An arginine sits on a loop between helices of an acyl carrier protein from Actinomycetes, with acidic and hydrophobic residues nearby. This is the site facing our binder, an antibody Fv. Every structure and binding change here comes from a computational model judging predicted interfaces, and none is measured.

Target: MTALVLQRLTELMVQCGDRDPAVDVALDDSIGDLSFEELGFDSLSLFNMCLQIENTYPVRLALDDVLAAETPNGLIDLVNENLSRSA

Starting Fv: VH: EVQLVESGGGLVQPGGSLRLSCAASGFTFDDYYMHWVRQAPGKGLEWVASIRSGNGYKYYADSVKGRFTISADTSKNTAYLQMNSLRAEDTAVYYCAREKGIGFMGYALAYWGQGTLVTVSS VL: DIQMTQSPSSLSASVGDRVTITCRASQSISSSLAWYQQKPGKAPKLLIYSASSLQSGVPSRFSGSRSGTDFTLTISSLQPEDFATYYCQQDYTFLYTFGEGTKVEIK

This is the structural model for those sequences.
Amino acid sequence: MTALVLQRLTELMVQCGDRDPAVDVALDDSIGDLSFEELGFDSLSLFNMCLQIENTYPVRLALDDVLAAETPNGLIDLVNENLSRSA
Amino acid sequence: EVQLVESGGGLVQPGGSLRLSCAASGFTFDDYYMHWVRQAPGKGLEWVASIRSGNGYKYYADSVKGRFTISADTSKNTAYLQMNSLRAEDTAVYYCAREKGIGFMGYALAYWGQGTLVTVSS
Amino acid sequence: DIQMTQSPSSLSASVGDRVTITCRASQSISSSLAWYQQKPGKAPKLLIYSASSLQSGVPSRFSGSRSGTDFTLTISSLQPEDFATYYCQQDYTFLYTFGEGTKVEIK
């Protein structure tokens, strides 16, 4: 099972399409420690992103854990911790 | 209306095999994880296995790994539990169940069949 | 595996009593905890999901709460139809586990 990396997560973030269009931050390798709110993602867009993650990876995400992750790197850590438990 | 109907239970000798079926209706079958949960006479609930036919992911309790195989036939809206190398401790009512919904907060088992009895005895 | 320790194993109560059943997880499971009611010869019935959310059609006298890894099911005023066995269950991981159950009996 392949671990989630920032490049893959940014691809999923682009696919969500729910991002606040006023936010002028490119979704690239430099955004891993910016909050999802700073990147223009609200609770609904974060929920849809997590549905895409659950469809791609054999993980089960709890809402409170996702909210506590706050950043792309935090979410990557959460997903990869879940993957190692499912293996 | 969501309906789940188990079948295939019966009496079998130790070391034998049995296949359980869970016929489902009232929902899009391959969107949901289907589960098997068993209950030995006078005992509590024990989760056994799950499958989502839409993504092919399967999970097993350690107590049944290597002996039981969960599968699904989406064209028949049916999940199966193939039970091999049966032991006396596998004696139980076997329920199939479906999760409440998809994604967050939908993982609890909201829909259950009536159960089918499996008795493993000499 | 995540162990769910449920207590008490049984209790006796009268109609109208406030009943409290507890469940402790062996690790953090967030709010990924469900409560089920089961009557003899019947399948379990979902009462509470996500620790505190009431399943559709379940009477409001049932409630759930969480404090860390400790979870509580409360029946505010026990009714005759509430005499049953209750189970907690974690759904935090794909490997679901149940508590041992609590039998609620008429006093």

Residues are numbered sequentially along each chain, not by an antibody scheme. The arginine is the target's Arg60. Each variant is compared with the baseline, the best design so far.

## Heavy-chain 57, 59 and 99

What does heavy-chain Y57G/Y59F/E99R do? It is predicted to weaken binding sharply, and no reliable pose emerges. In the baseline, CDR-H2 Tyr57 rests on target Pro58, Tyr59 grazes that proline, and CDR-H3 Glu99 forms a salt bridge with target Arg60. Glycine removes a ring, and arginine would set like charges together. Either could hurt, but this variant cannot separate them.

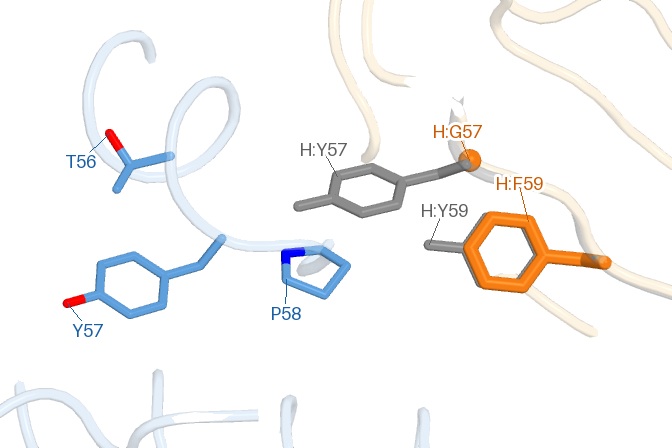
Heavy-chain Y57G/Y59F laid onto the baseline pose near target Thr56, Tyr57 and Pro58, with old side chains gray, new ones orange and the target blue. Here and below, any dashes link polar atoms that lie close in one sampled model; the text counts only contacts that most of the models share.

## Light-chain 93

How does light-chain T93Y, in CDR-L3, fare? Predicted binding stays about level. The threonine only brushes target Arg60, while the longer tyrosine reaches target Arg85. Heavy-chain Tyr57 also picks up contacts with target Thr56 and Tyr57, yet these additions bring no clear benefit.

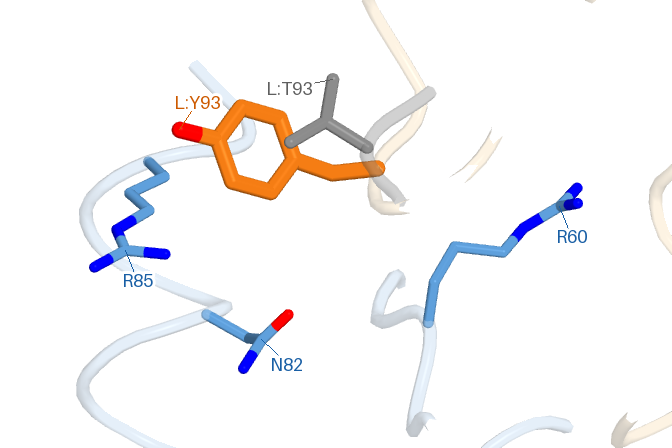
Light-chain T93Y with target Arg60, Asn82 and Arg85.

## Light-chain 91

What about light-chain D91S, in the same loop? Binding is predicted to be essentially unchanged. Aspartate and serine both make only glancing contact with target Arg60, which suggests that this acid is poorly placed to exploit the arginine's charge.

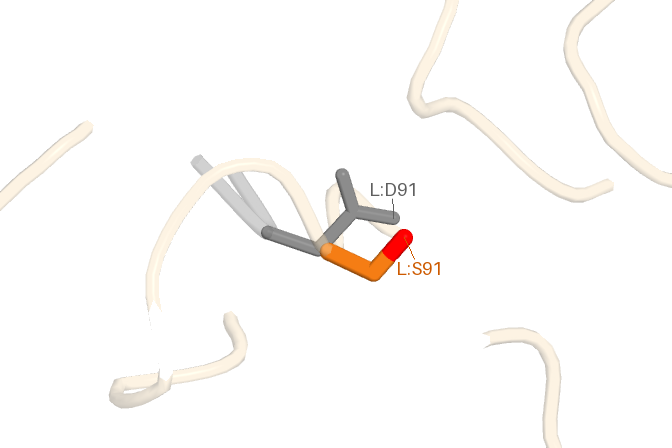
Light-chain D91S, with no target residue near enough to draw.

## Heavy-chain 99 and 104, light-chain 92

Suppose we combine heavy-chain E99Q/F104W with light-chain Y92F? The model predicts much weaker binding and finds no dependable pose. Glutamine lacks the charge that paired with target Arg60. Tryptophan adds bulk where CDR-H3 Phe104 lay against target Phe47, Cys50, Leu61, Ala62, Leu63 and Val66. Phenylalanine lacks the hydroxyl of CDR-L3 Tyr92, a residue that hydrogen-bonded to target Asp65. Three conservative-looking substitutions thus disturb separate interactions, and none can be singled out.

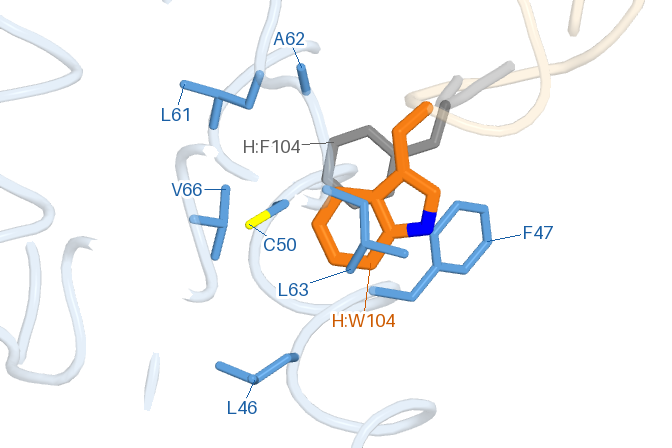
Heavy-chain F104W with target residues including Phe47, Cys50, Leu61, Leu63 and Val66.

## Light-chain 30

What follows from light-chain S30N, in CDR-L1? It is predicted to weaken binding. Where serine skimmed target Ala62, Asp64 and Asp65, asparagine hydrogen-bonds to Asp65. However, light-chain Tyr92 loses its own bond to Asp65, and light-chain framework Arg66 loses its salt bridge with Asp64. The new bond seems to displace more than it supplies.

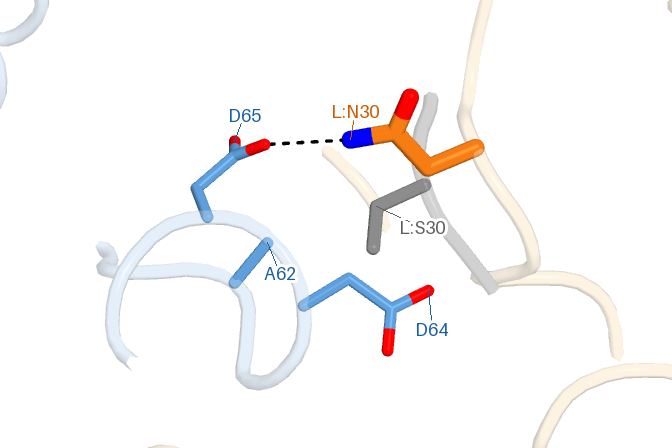
Light-chain S30N with target Ala62, Asp64 and Asp65.

## Heavy-chain 107

What happens with heavy-chain Y107T, in CDR-H3? Predicted binding hardly moves. The tyrosine hydrogen-bonded to target Glu54 and the Leu61 backbone and lay against Arg60, and threonine keeps only the Arg60 contact. The salt bridge to target Asp64 also goes. Heavy-chain Tyr57 gains contacts that may compensate, but the tolerance is not fully explained.

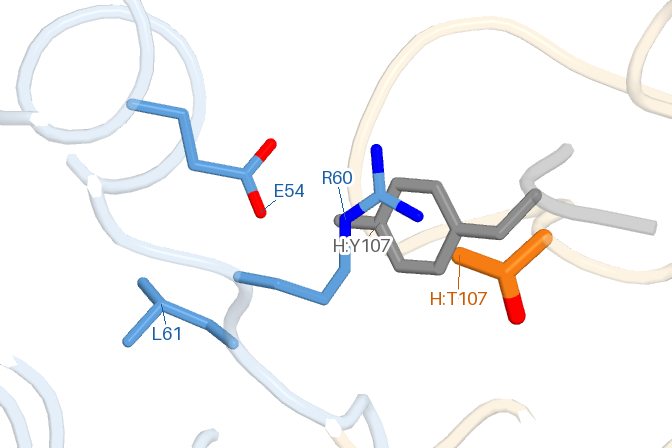
Heavy-chain Y107T with target Glu54, Arg60 and Leu61.

## Light-chain 92

How does light-chain Y92R compare? A large weakening of binding is predicted. Tyrosine covered target Ala62 and Asp65 and hydrogen-bonded to the latter. Arginine makes a salt bridge with Asp65, but gives up the ring's packing and comes close to target Arg85. Lost packing and repulsion probably outweigh the new pair, so look at an acid's neighbours before offering it a positive charge.

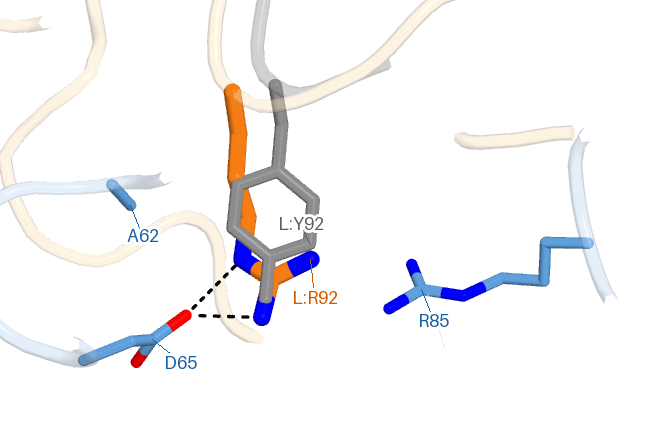
Light-chain Y92R with target Ala62, Asp65 and Arg85.

## Heavy-chain 99

What does heavy-chain E99L do alone? It is predicted to weaken binding severely, leaving no credible pose. Leucine cannot replace the salt bridge from glutamate to target Arg60. As the only substitution, it points to that charge pair as an anchor, and losing the pair may also explain the earlier variants that changed Glu99.

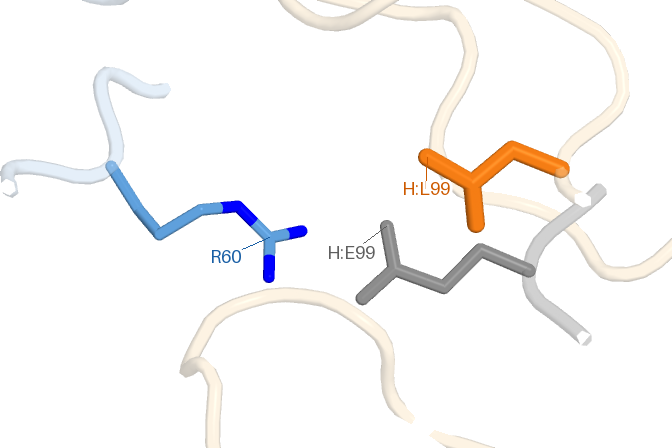
Heavy-chain E99L with target Arg60.

## Heavy-chain 99, 102 and 107

And heavy-chain E99Y/I102L/Y107L, all in CDR-H3? Binding is predicted to weaken greatly, again without a settled pose. Ile102 had only slight contact with target Leu51, and leucine at 107 cannot make the tyrosine's hydrogen bonds. Losing the Glu99 salt bridge could be enough, though the other substitutions may contribute.

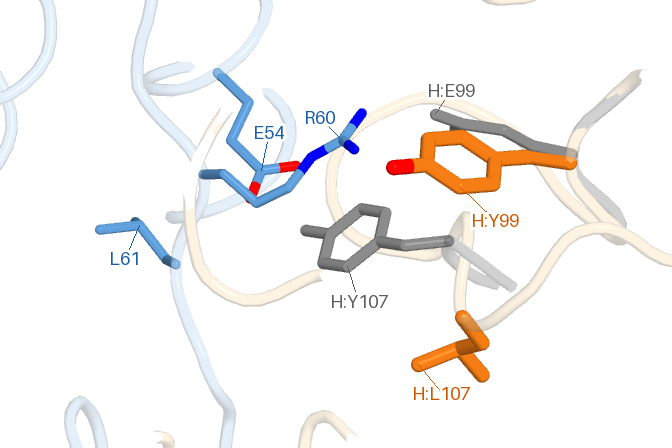
Heavy-chain Y107L and E99Y laid onto the baseline pose near target Glu54, Arg60 and Leu61.

## Heavy-chain 59 and 104, light-chain 94

Where does heavy-chain Y59W/F104E with light-chain F94R lead? Predicted binding is about the same, but the pose shifts. Neither Trp59 nor Glu104 holds a steady target contact, so the hydrophobic packing of Phe104 is gone. In CDR-L3, Phe94 covered target Pro58, Val59 and Arg60, whereas arginine meets only Arg60.

Heavy-chain Tyr33, Arg52 and Asn55 gain hydrogen bonds to target Glu54 and the backbone of its helix, which may offset the losses. With the pose changed, we cannot conclude that the hydrophobic patch welcomes a charge.

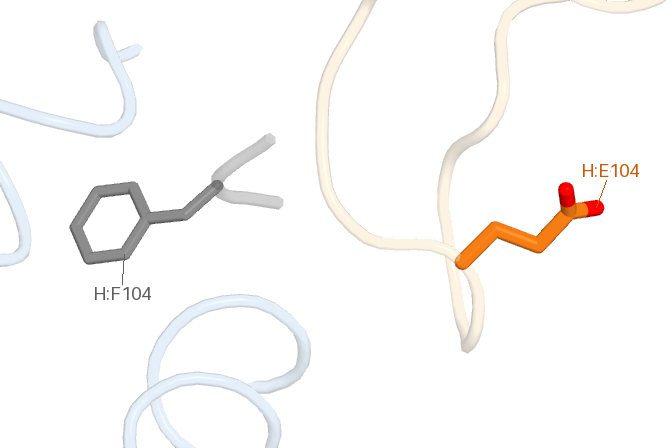
Heavy-chain F104E, with the old binder laid onto the new pose and no target residue near enough to draw.

## Light-chain 94

What comes of light-chain F94H? This substitution is predicted to strengthen binding, and the variant becomes the baseline. Histidine gives up the phenylalanine's contact with target Pro58, still lies against Val59 and Arg60, and adds hydrogen bonds to Arg60 and the Val59 backbone. A polar ring seems to suit this loop because it can both pack and bond. Heavy-chain Tyr57 gains contacts too, but it did so in variants that were no better.

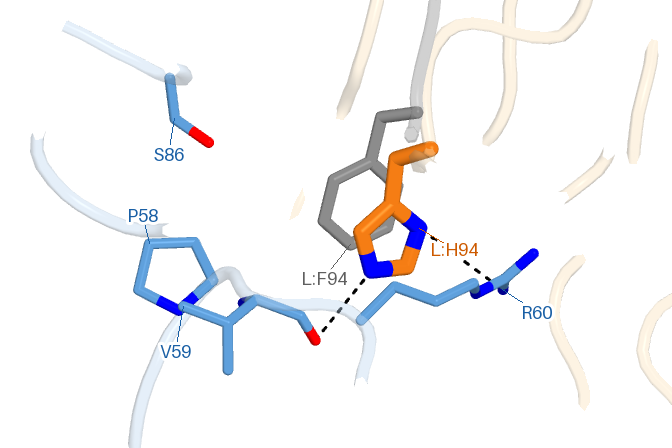
Light-chain F94H with target Pro58, Val59, Arg60 and Ser86.

## Heavy-chain 52

What is the effect of heavy-chain R52I, in CDR-H2? Weaker binding is predicted. Arginine hydrogen-bonded to target Asn55, while isoleucine finds no lasting partner, and heavy-chain Tyr57 loses its hold on target Thr56 and Tyr57. New CDR-H3 contacts with target Leu51, Glu54 and Leu63 do not make up the difference. The position appears to need a long hydrogen-bond donor.

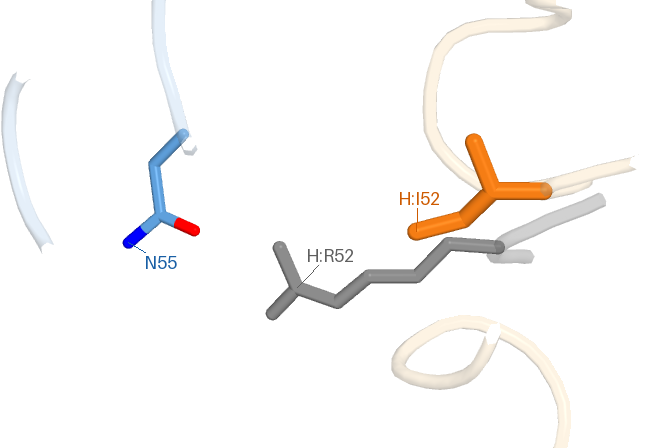
Heavy-chain R52I with target Asn55.

## Heavy-chain 55, light-chain 30 and 91

What if heavy-chain N55R joins light-chain S30K/D91Q? Together they are predicted to weaken binding substantially. In CDR-H2, the new arginine rests on target Asn55, which the old asparagine only grazed. Lys30 leans on target Asp65 without a salt bridge, and Gln91 remains marginal to Arg60. Despite some gains elsewhere, light-chain Tyr92 stops packing against Asp65, and heavy-chain Phe104 leaves target Val66. As with S30N, a larger residue at 30 may unsettle Tyr92, but the cause is not isolated.

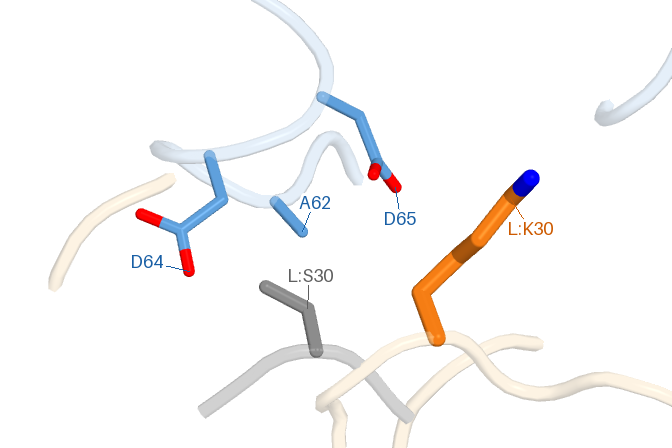
Light-chain S30K with target Ala62, Asp64 and Asp65.

## Heavy-chain 107, light-chain 92 and 96

How does heavy-chain Y107F fare with light-chain Y92V/Y96F? The prediction is far weaker binding, with no trustworthy pose. All three tyrosines made hydrogen bonds: Tyr107 to target Glu54 and Leu61, Tyr92 to Asp65, and CDR-L3 Tyr96 to Arg60. None of the new side chains can. Since Y107T was tolerated earlier, the light-chain losses are plausible causes, though this remains an inference.

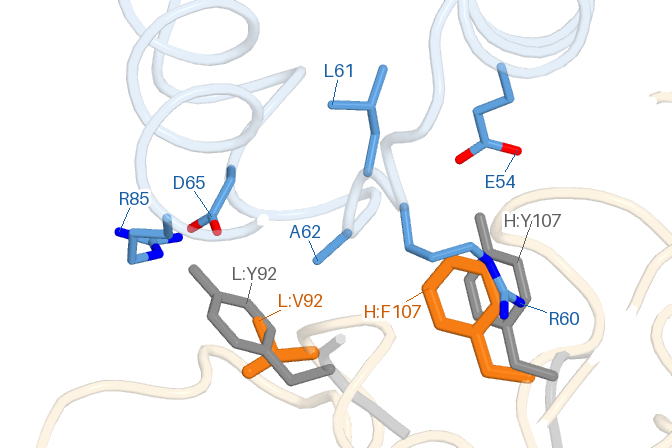
Heavy-chain Y107F and light-chain Y92V with target Glu54, Arg60, Leu61, Ala62, Asp65 and Arg85.

## Heavy-chain 57

What does heavy-chain Y57F bring? It is predicted to strengthen binding and is carried forward alongside light-chain F94H. The ring still lies against target Thr56, Tyr57 and Pro58, while the hydrogen bond to the Thr56 backbone disappears. The contacts alone do not explain the gain. Perhaps that bond did not repay the cost of taking a hydroxyl out of water.

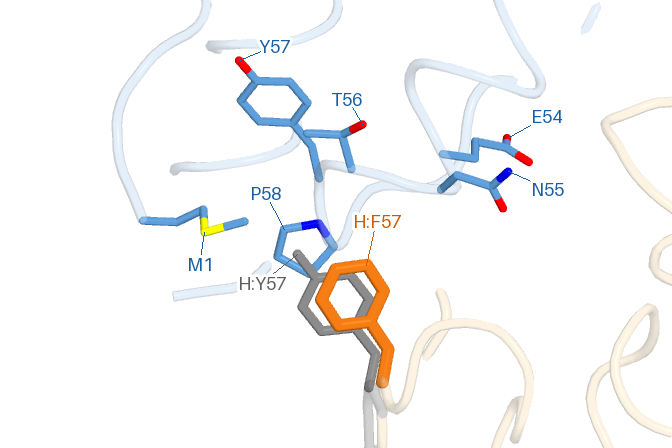
Heavy-chain Y57F with target residues including Thr56, Tyr57 and Pro58.

## Heavy-chain 52, 102 and 104

What about heavy-chain R52K/I102L/F104M? The model predicts that it strengthens binding, and all three substitutions are kept. Lysine preserves the hydrogen bond to target Asn55. Leucine settles against target Leu51, which isoleucine only brushed. Methionine retains the contacts with target Phe47, Cys50, Leu63 and Val66 and also reaches Leu61. Heavy-chain Asn55 now bonds to target Asn55, and heavy-chain Tyr107 packs against Glu54. Flexible aliphatic side chains may fit this patch better, but the credit belongs to the set.

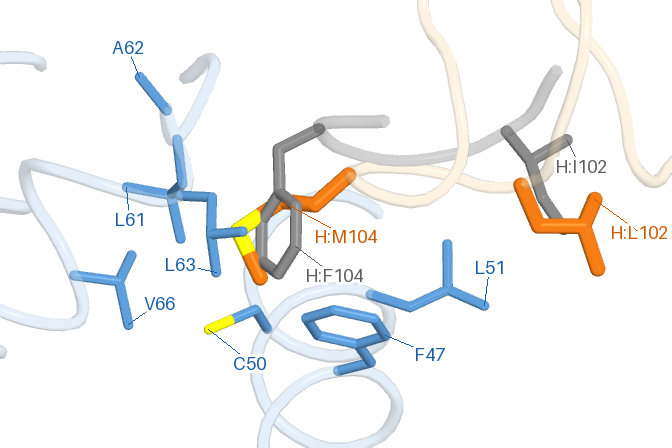
Heavy-chain F104M and I102L with target residues including Phe47, Cys50, Leu51, Leu61, Leu63 and Val66.

## The resulting design

The best design carries heavy-chain R52K/Y57F/I102L/F104M and light-chain F94H. It is predicted to bind far more strongly than the start, with a confidently modelled interface.

Final Fv: VH: EVQLVESGGGLVQPGGSLRLSCAASGFTFDDYYMHWVRQAPGKGLEWVASIKSGNGFKYYADSVKGRFTISADTSKNTAYLQMNSLRAEDTAVYYCAREKGLGMMGYALAYWGQGTLVTVSS VL: DIQMTQSPSSLSASVGDRVTITCRASQSISSSLAWYQQKPGKAPKLLIYSASSLQSGVPSRFSGSRSGTDFTLTISSLQPEDFATYYCQQDYTHLYTFGEGTKVEIK

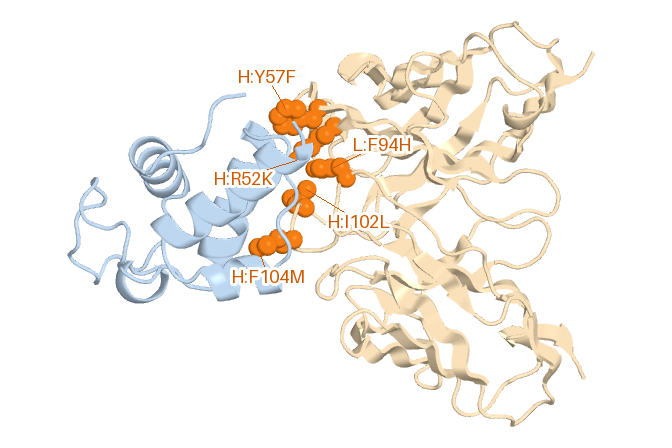
The final complex, with the target pale blue, the binder pale orange and the substituted side chains as orange spheres.

So what does this target want? The predictions favor surrounding its Arg60 with an acid at heavy-chain 99 and hydrogen-bonding rings at light-chain 94 and 96. They favor a long donor at heavy-chain 52 for target Asn55, a nonpolar ring at heavy-chain 57 for target Thr56 through Pro58, and tyrosine at light-chain 92 for target Ala62 and Asp65. In the best design, aliphatic residues at heavy-chain 102 and 104 cover the hydrophobic patch around target Phe47, Leu51 and Leu63.

Heavy-chain 107 and light-chain 91 and 93 each tolerate the one substitution tested alone. The predictions argue against removing heavy-chain Glu99, enlarging light-chain Ser30, or placing a positive charge at light-chain 92, beside the target's Arg85.